Scientist: The target is a bacterial orphan protein.

Target sequence: MKKTFTLNHEKIKYPRMVDAAKHEVKKYLKRERNKTLPVDADYWAFDCKFGNTAEDAQVVHVAEISNSISEIEKQGLESFYVEIIARAAQRQVQDFDDEV

Starting nanobody, numbered sequentially along the chain: QVQLQESGGGLVQAGGSLRLSCAASGSGVYILSTGWYRQAPGKEREQVAGINYWGITYYADSVKGRFTISRDNDTVYLQMNSLKPEDTAVYYCAADTNGFDPDSEYYDYWGQGTQVTVSS

Folding the sequences together gives this model.
């Protein structure tokens, strides 16, 4: 997901737009976590960016996204950008060459 | 009120492509999610794709990688590539004015449908 969420709407009030945006991000994450893993992967990791715009976006942990959206609402900003890229990952193991 | 008109259906050979269009008229600014459904004879109607106000998409597993939904203002498109005989159906667009889910279980407005026929 690489999306700008506009939060102003002619009909829907701002707090409801913010709540709907949070819901759509959460729903997207749930779908990505439920995708079938490749045979050599242990879990889905997420590489995320968040900002007021795509140009201002900074790396964030996936768990911080909801609070970042709440900060947008607190400032009364009209949009935000979020990037969520799923990556098949392996749990860290001791990866020594056993010829050592 | 929202009125939906599908176009772009027709006859195509297997492996071919079609582009369906769903044009909204009336109060189209109130559309929060648009879906494409299909119904083949003797089958239940199924959602194949959806797109919401923010451009978040949904695809049924049967069409992933072959179909692409997009939106340009008041028109929603379904690009259908690598078509198979099992894609033969009447295709409907539908609009939700109450929720943002691209896989909504409820749609307020429906088009009249366009026939897609894929020959082997």
């Amino acid at each position: 997901m690489k999306k700008t969420f506009t939060l102003n709407h002619e009909k829907i009030k701002y707090p409801r737009m913010v709540d709907a945006a949070k819901h759509e991000v959460k729903k997207y994450l749930k779908r990505e976590r439920n995708k079938t893993l490749p045979v050599d992967a242990d879990y889905w990791a997420f590489d995320c960016k968040f900002g007021n715009t795509a140009e201002d976006a900074q790396v964030v942990h996936v768990a911080e996204i909801s609070n970042s959206i709440s900060e947008i609402e607190k400032q009364g900003l009209e949009s935000f950008y979020v990037e969520i890229i799923a990556r098949a990952a392996q749990r860290q193991v001791q990866d020594f060459d056993d010829e050592v | 009120q929202v009125q939906l008109q599908e176009s772009g259906g027709g006859l195509v050979q297997a492996g071919g492509s079609l582009r369906l269009s769903c044009a909204a008229s009336g109060s189209g600014v109130y559309i929060l999610s648009t879906g494409w459904y299909r119904q083949a004879p003797g089958k239940e109607r199924e959602q194949v794709a959806g797109i919401n106000y923010w451009g978040i998409t949904y695809y049924a597993d049967s069409v992933k990688g072959r179909f692409t939904i997009s939106r340009d203002n008041d028109t929603v498109y379904l690009q259908m590539n690598s078509l198979k005989p099992e894609d033969t159906a009447v295709y409907y667009c539908a609009a939700d004015t109450n929720g943002f889910d691209p896989d909504s279980e409820y749609y307020d407005y429906w088009g009249q449908g366009t026939q897609v026929t894929v020959s082997s």

All structures and effects on binding here are computed, so they are plausible guesses rather than measurements.

In the first round, what do p.Tyr53Val and p.Gly55Thr, both in the binder's CDR2, do to binding?

Colleague: They are predicted to impair it. Tyr53 rests against target His9 and Met17, and the Gly55 backbone hydrogen-bonds to target Lys3. The variant has no reliable placement, so either the lost ring or the added bulk at 55 could be responsible.

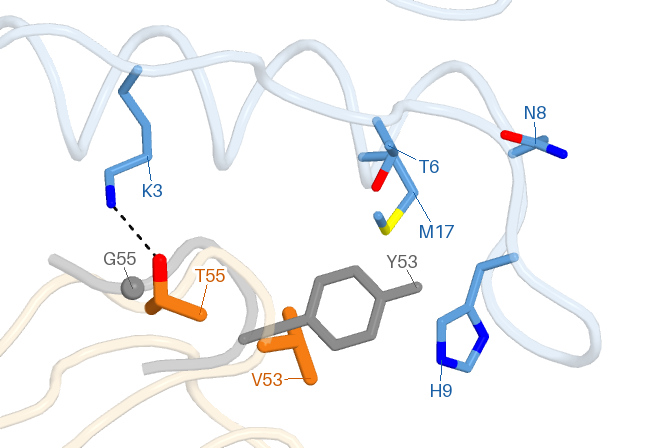
Binder p.Tyr53Val and p.Gly55Thr are shown with old side chains in gray, new ones in orange, and target Lys3, Thr6, Asn8, His9 and Met17 in blue. Here and below, any dashes link polar atoms that lie close in one sampled model; the text follows the consensus of the predictions, so the two can differ.

Scientist: Does p.Tyr53Glu leave binding better or worse than the running best?

Colleague: Worse, by prediction. Glutamate hydrogen-bonds to target His9, which binder Tyr30 now also touches, but the ring's packing against His9 and Met17 is gone. A polar bond seems a poor trade for that surface.

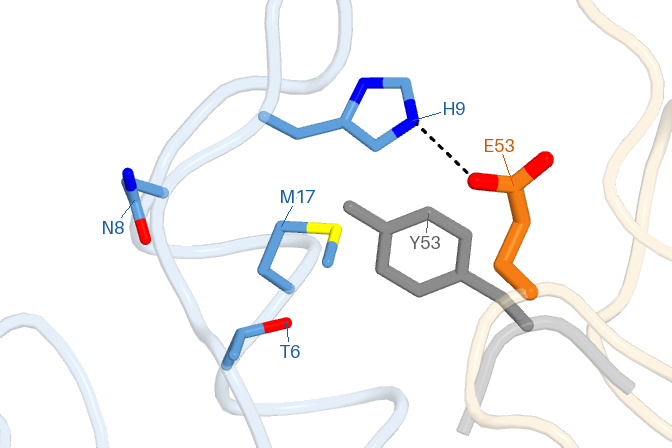
Binder p.Tyr53Glu appears with target Thr6, Asn8, His9 and Met17.

Scientist: Would you expect p.Ile56Leu with p.Phe100Tyr to loosen the binder's hold?

Colleague: Yes, the modelled hold loosens greatly. Ile56 lies against target Met1, Phe5 and Glu24, while Phe100 in CDR3 covers target Ile12, Met17, Ala20 and Glu24. Both substitutions are chemically modest, yet together they leave no dependable pose, and their effects cannot be separated.

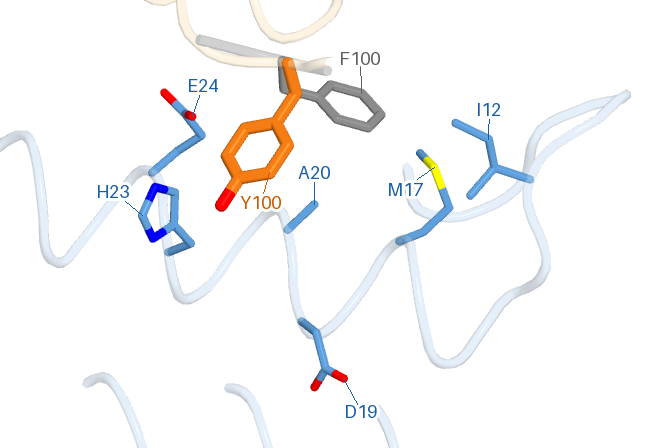
Binder p.Phe100Tyr is overlaid on the earlier pose, near target Ile12, Met17, Ala20 and Glu24.

Scientist: Explain what p.Asn98Leu in CDR3 does to binding.

Colleague: It leaves predicted binding about unchanged. Residue 98 hydrogen-bonds to target Arg16 through its backbone, which leucine also does, probably explaining the tolerance. Binder Phe100 loses contact with target Glu24 at no evident cost. The starting design remains the running best.

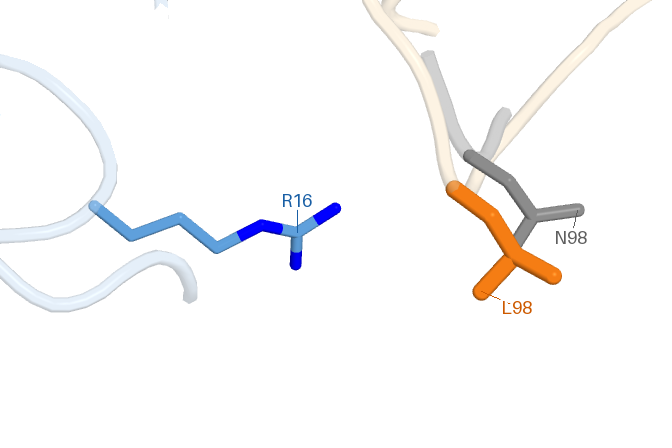
Binder p.Asn98Leu is drawn beside target Arg16.

Scientist: Tell me whether p.Trp54Leu in CDR2 makes binding better or worse.

Colleague: Far worse, as computed. Trp54 spans target Phe5 on a strand and Met17, Ala20, Ala21 and Glu24 on a helix, and hydrogen-bonds to the target's Thr6 backbone. With leucine, the binder finds no convincing position. The smaller side chain presumably cannot fill that space, and it has no hydrogen-bond donor.

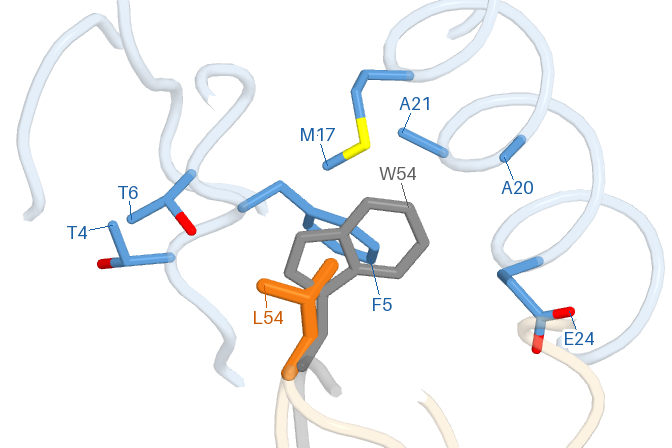
Binder p.Trp54Leu is overlaid on the earlier pose, among target Phe5, Thr6, Met17, Ala20, Ala21 and Glu24.

Scientist: Would p.Leu32Tyr in CDR1 loosen the hold?

Colleague: Yes, a large loss is expected. Leu32 makes a nonpolar contact with target Ile12, and the tyrosine variant cannot be placed with confidence. A longer, rigid ring may not fit there.

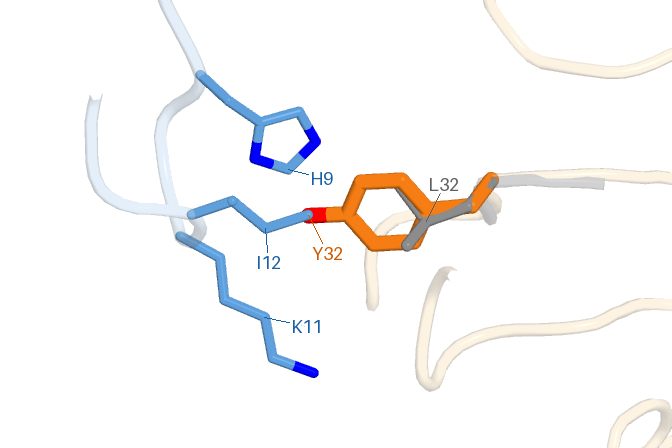
Binder p.Leu32Tyr is overlaid on the earlier pose, near target His9, Lys11 and Ile12.

Scientist: What does p.Tyr53Phe do to binding?

Colleague: Predicted binding stays about level, and the running best keeps tyrosine. Phenylalanine meets the same target residues, His9 and Met17, suggesting that the ring does the work and the hydroxyl adds little.

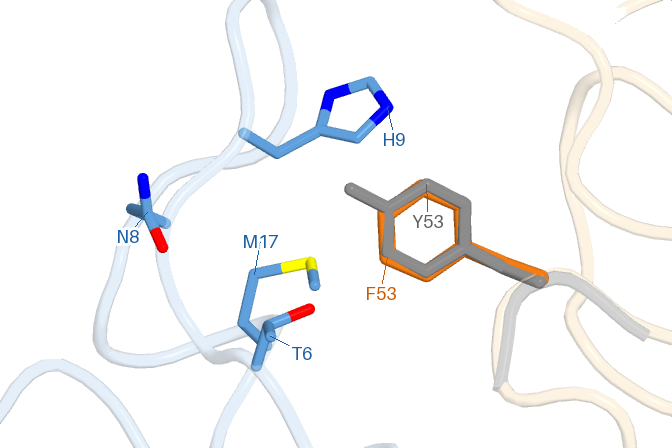
Binder p.Tyr53Phe is shown with target Thr6, Asn8, His9 and Met17.

Scientist: Is binding better or worse with p.Tyr53His?

Colleague: Worse in the prediction, with no trustworthy pose. Histidine is aromatic, but smaller and more polar than phenylalanine. Taken with the other variants here, this suggests that target His9 and Met17 prefer a broad, mostly nonpolar ring.

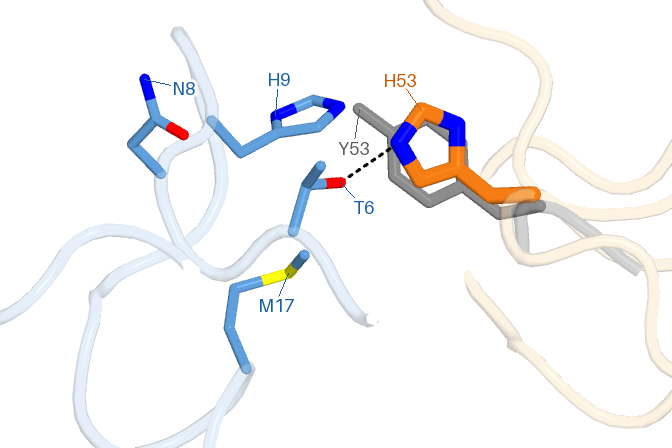
Binder p.Tyr53His is drawn with target Thr6, Asn8, His9 and Met17.

Scientist: Would you expect p.Phe100Tyr with p.Glu105Gly, both in CDR3, to loosen the hold?

Colleague: No, the predicted hold tightens, and both enter the running best. The binder shifts, and residue 100 leaves its old patch for target Arg16 and Asp19. Binder Tyr30 gains target Ile12, Asn52 meets target Glu24, and framework Gln47 hydrogen-bonds to target Arg31. Binder Asp101 no longer sits near the like charge of Glu24, though Gly55 loses its bond to target Lys3 and Ile56 its contact with Glu24.

Residue 105 has no steady contact before or after, so glycine might act through loop flexibility. Tyr100 also appeared in a pair that fared badly, and neither substitution can take the credit alone.

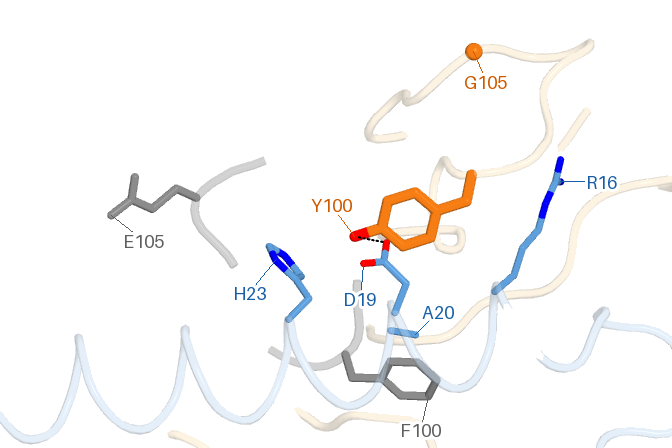
Binder p.Phe100Tyr and p.Glu105Gly appear with target Arg16, Asp19, Ala20 and His23, the old binder overlaid on the new pose.

Scientist: Explain what p.Gly55Tyr and p.Ile56Phe do together.

Colleague: They sharply impair modelled binding. Phe56 touches target Met1, Lys3 and Phe5, just as Ile56 now does. Gly55 only grazes Lys3, and tyrosine there finds no lasting partner. These contacts do not explain so large a loss.

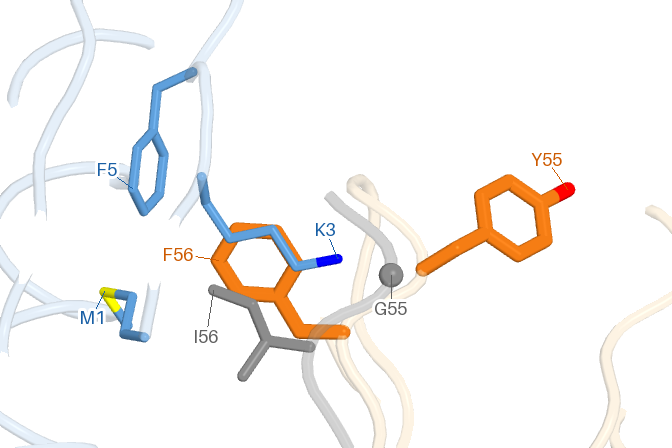
Binder p.Gly55Tyr and p.Ile56Phe are shown with target Met1, Lys3 and Phe5.

Scientist: Do p.Tyr30Phe in CDR1 and p.Pro102Arg in CDR3 leave binding better or worse than the running best?

Colleague: Better, by prediction, and both carry forward. Residue 30 keeps target Ile12 and trades Lys11 for Met17, a nonpolar setting that plausibly suits a ring without a hydroxyl. Binder Leu32 moves from target Ile12 to Glu24, and Ile56 gains target Tyr28. Arg102 merely brushes target Arg16, where proline had no steady contact. This round alone cannot divide the credit.

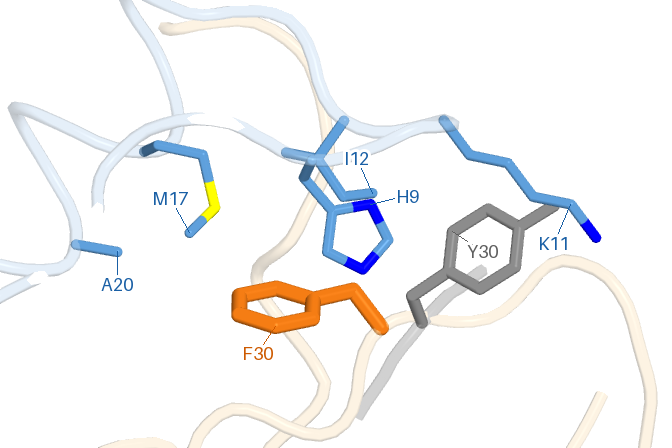
Binder p.Tyr30Phe appears with target His9, Lys11, Ile12, Met17 and Ala20.

Scientist: Would p.Asn52His in CDR2 with p.Asp101Glu in CDR3 loosen the hold?

Colleague: Yes, the computed hold is far weaker. Asn52 both lies against and hydrogen-bonds to target Glu24, whereas Asp101 has no stable partner. Disturbing the asparagine's fit is a plausible cause, but with two substitutions and no reliable pose, that stays uncertain.

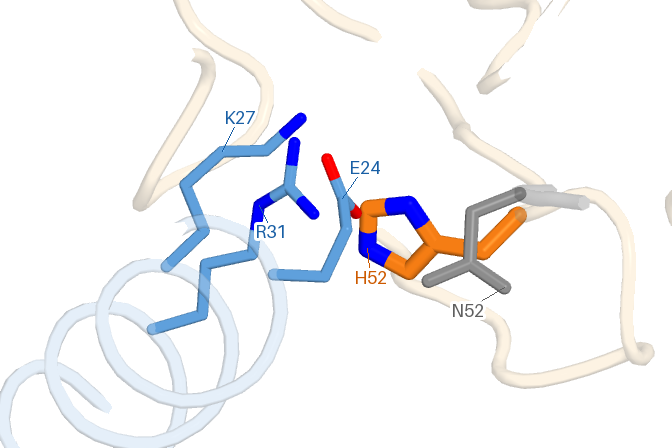
Binder p.Asn52His is overlaid on the earlier pose, near target Glu24, Lys27 and Arg31.

Scientist: What does p.Thr57Ile in CDR2 do to binding?

Colleague: Expected binding is about the same, so threonine stays. Neither side chain engages the target consistently, which probably explains why swapping polar for nonpolar matters little.

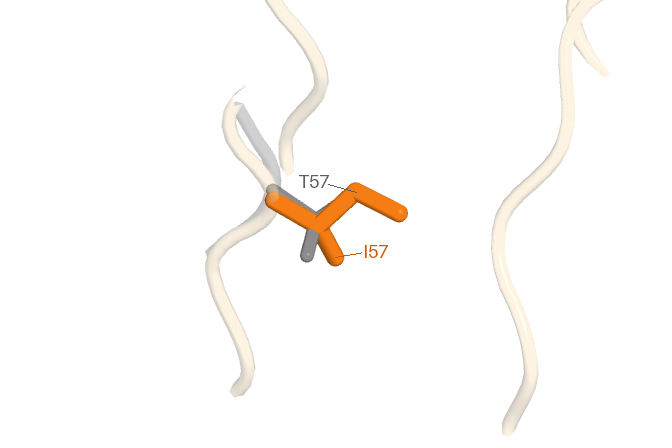
Binder p.Thr57Ile is shown with no target residue close enough to draw.

Scientist: Tell me whether p.Trp54Asp leaves binding better or worse.

Colleague: Much worse, as modelled. Aspartate forms a salt bridge with target Lys3, but gives up tryptophan's packing and hydrogen bonds and puts a negative charge near target Glu24. The pose shifts: binder Phe30 loses target Met17, and Leu32 and Asn52 lose their packing against Glu24. New contacts, from binder Tyr53 to target Ala20 and binder Asp96 to target His23, apparently cannot compensate.

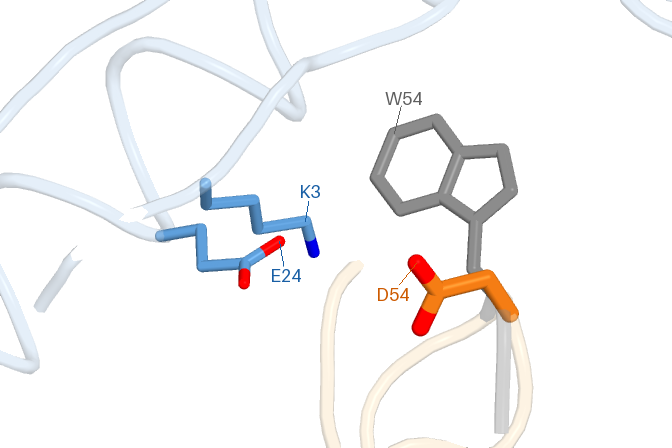
Binder p.Trp54Asp appears with target Lys3 and Glu24, the old binder overlaid on the new pose.

Scientist: Would you expect p.Trp54Tyr to loosen the hold?

Colleague: Yes, it is predicted to loosen greatly. Tyrosine keeps the backbone bond to target Lys3 and still touches Phe5, Ala21 and Glu24, but loses target Met17, Ala20 and the bond to the Thr6 backbone. An aromatic ring alone seems insufficient, and the site appears to need tryptophan's larger surface and ring NH.

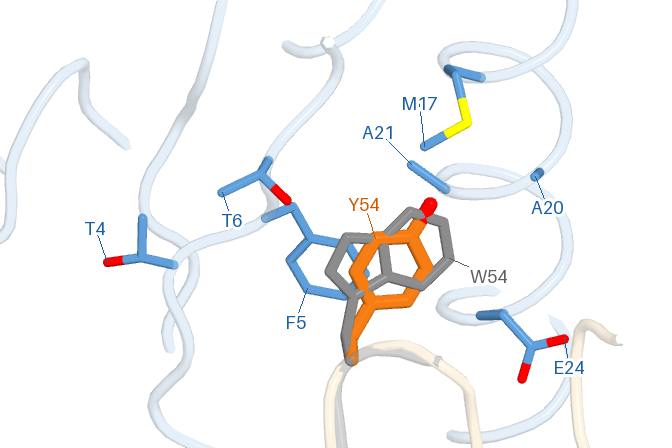
Binder p.Trp54Tyr is drawn among target Phe5, Thr6, Met17, Ala20, Ala21 and Glu24.

Scientist: Explain what p.Arg102Pro does to binding.

Colleague: It enhances predicted binding, and the original proline returns to the running best. Arginine skims target Arg16 and proline skims target Lys26, so contacts explain little, though proline may steady the loop. The design now differs from the running best after round nine only by p.Tyr30Phe, which isolates that substitution as helpful.

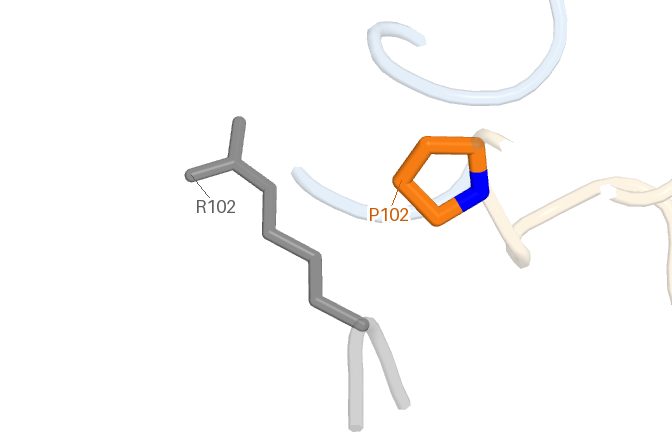
Binder p.Arg102Pro is shown with the old binder overlaid on the new pose and no target residue near enough to draw.

Scientist: Is binding better or worse with p.Gly99Asp in CDR3?

Colleague: Far worse in the prediction. Glycine has only a glancing contact with target His23, and aspartate one with target Arg16, so the contacts give no clear reason. The loop may need a backbone shape that glycine adopts more easily.

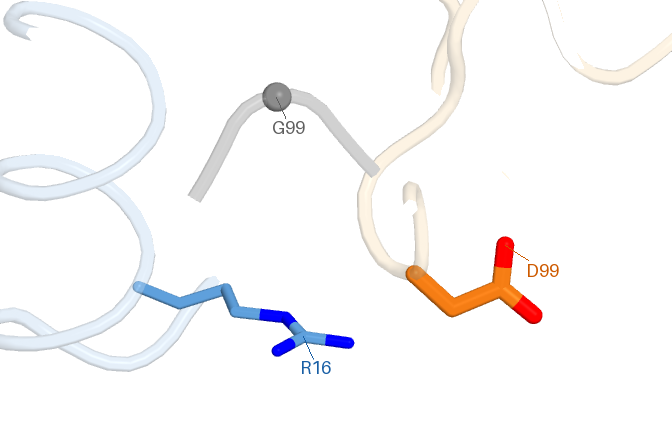
Binder p.Gly99Asp appears with target Arg16, the old binder overlaid on the new pose.

Scientist: Would p.Tyr100Asp loosen the hold?

Colleague: Yes, the modelled hold weakens severely, and no credible pose emerges. Tyr100 has no steady target contact in the current running best, so no particular lost contact explains this. An added negative charge might be unwelcome near target Asp19 and Glu24, or might reshape CDR3.

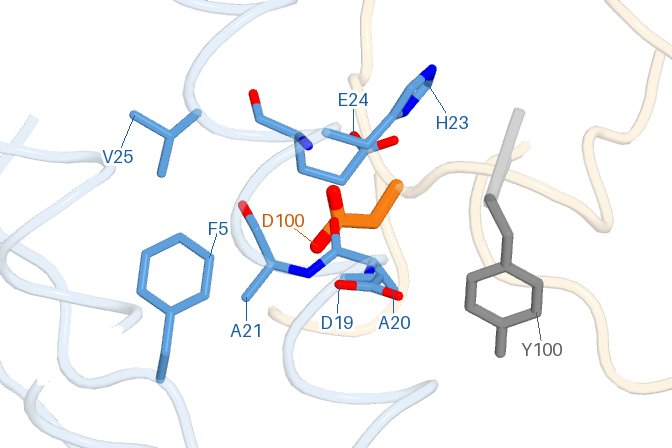
Binder p.Tyr100Asp is overlaid on the earlier pose, near target Phe5, Asp19, Ala20, His23 and Glu24.

Scientist: What does p.Asp96Glu in CDR3 do to binding?

Colleague: It enhances computed binding and joins the running best. Aspartate sits near the like charge of target Glu24 with no favorable contact. Glutamate is still near it, but its extra methylene seems to supply the reach for a salt bridge with target Lys27, plus packing and a hydrogen bond with target His23. Binder Tyr106 also gains His23 and a hydrogen bond to target Asp19, while binder Asp61 loses its bond to target Thr36.

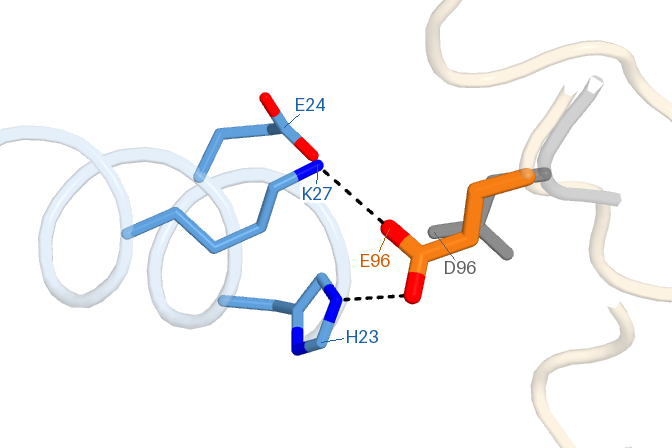
Binder p.Asp96Glu is drawn with target His23, Glu24 and Lys27.

Scientist: Which design is best overall?

Colleague: The one carrying p.Tyr30Phe, p.Asp96Glu, p.Phe100Tyr and p.Glu105Gly. It is predicted to bind far better than the start, with a confidently modelled interface.

Final sequence: QVQLQESGGGLVQAGGSLRLSCAASGSGVFILSTGWYRQAPGKEREQVAGINYWGITYYADSVKGRFTISRDNDTVYLQMNSLKPEDTAVYYCAAETNGYDPDSGYYDYWGQGTQVTVSS

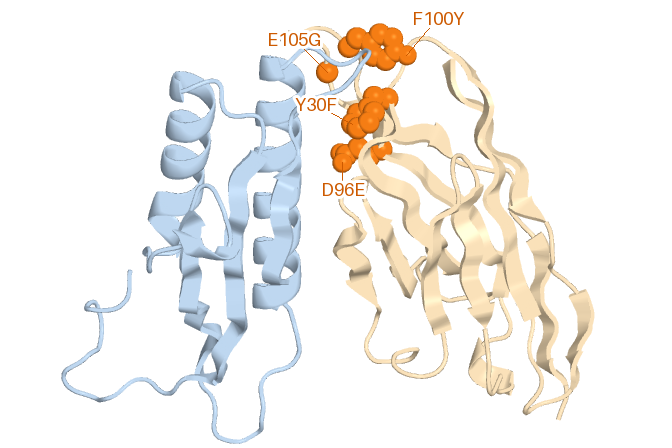
The whole final complex shows the target in pale blue, the binder in pale orange, and side chains that differ from the start as orange spheres.

Scientist: What does this target want from a binder?

Colleague: The predictions favor a nonpolar core built around binder Trp54, bridging the target's strand at Phe5 and its helix from Met17 to Glu24. Around it, they favor tyrosine or phenylalanine at 53 for target His9 and Met17, phenylalanine at 30 for target Ile12 and Met17, and the aliphatic side chains of binder Leu32 and Ile56.

Along the helix they favor polar partners with the right reach: binder Glu96 for target His23 and Lys27, Asn52 for target Glu24, and Gln47 for target Arg31. In the final model, binder Tyr100 rests against target Lys11 and Ile12, and Tyr106 hydrogen-bonds to target Arg16 and Asp19, though positions 47 and 106 are never varied.

They disfavor smaller residues at 54, glutamate or histidine at 53, tyrosine at 32, and aspartate at 99 or 100. Keeping Asn52, Gly55 and Ile56 also looks prudent, although that evidence comes only from paired substitutions. At 53 and 54, a new hydrogen bond or salt bridge is not predicted to repay the loss of aromatic packing.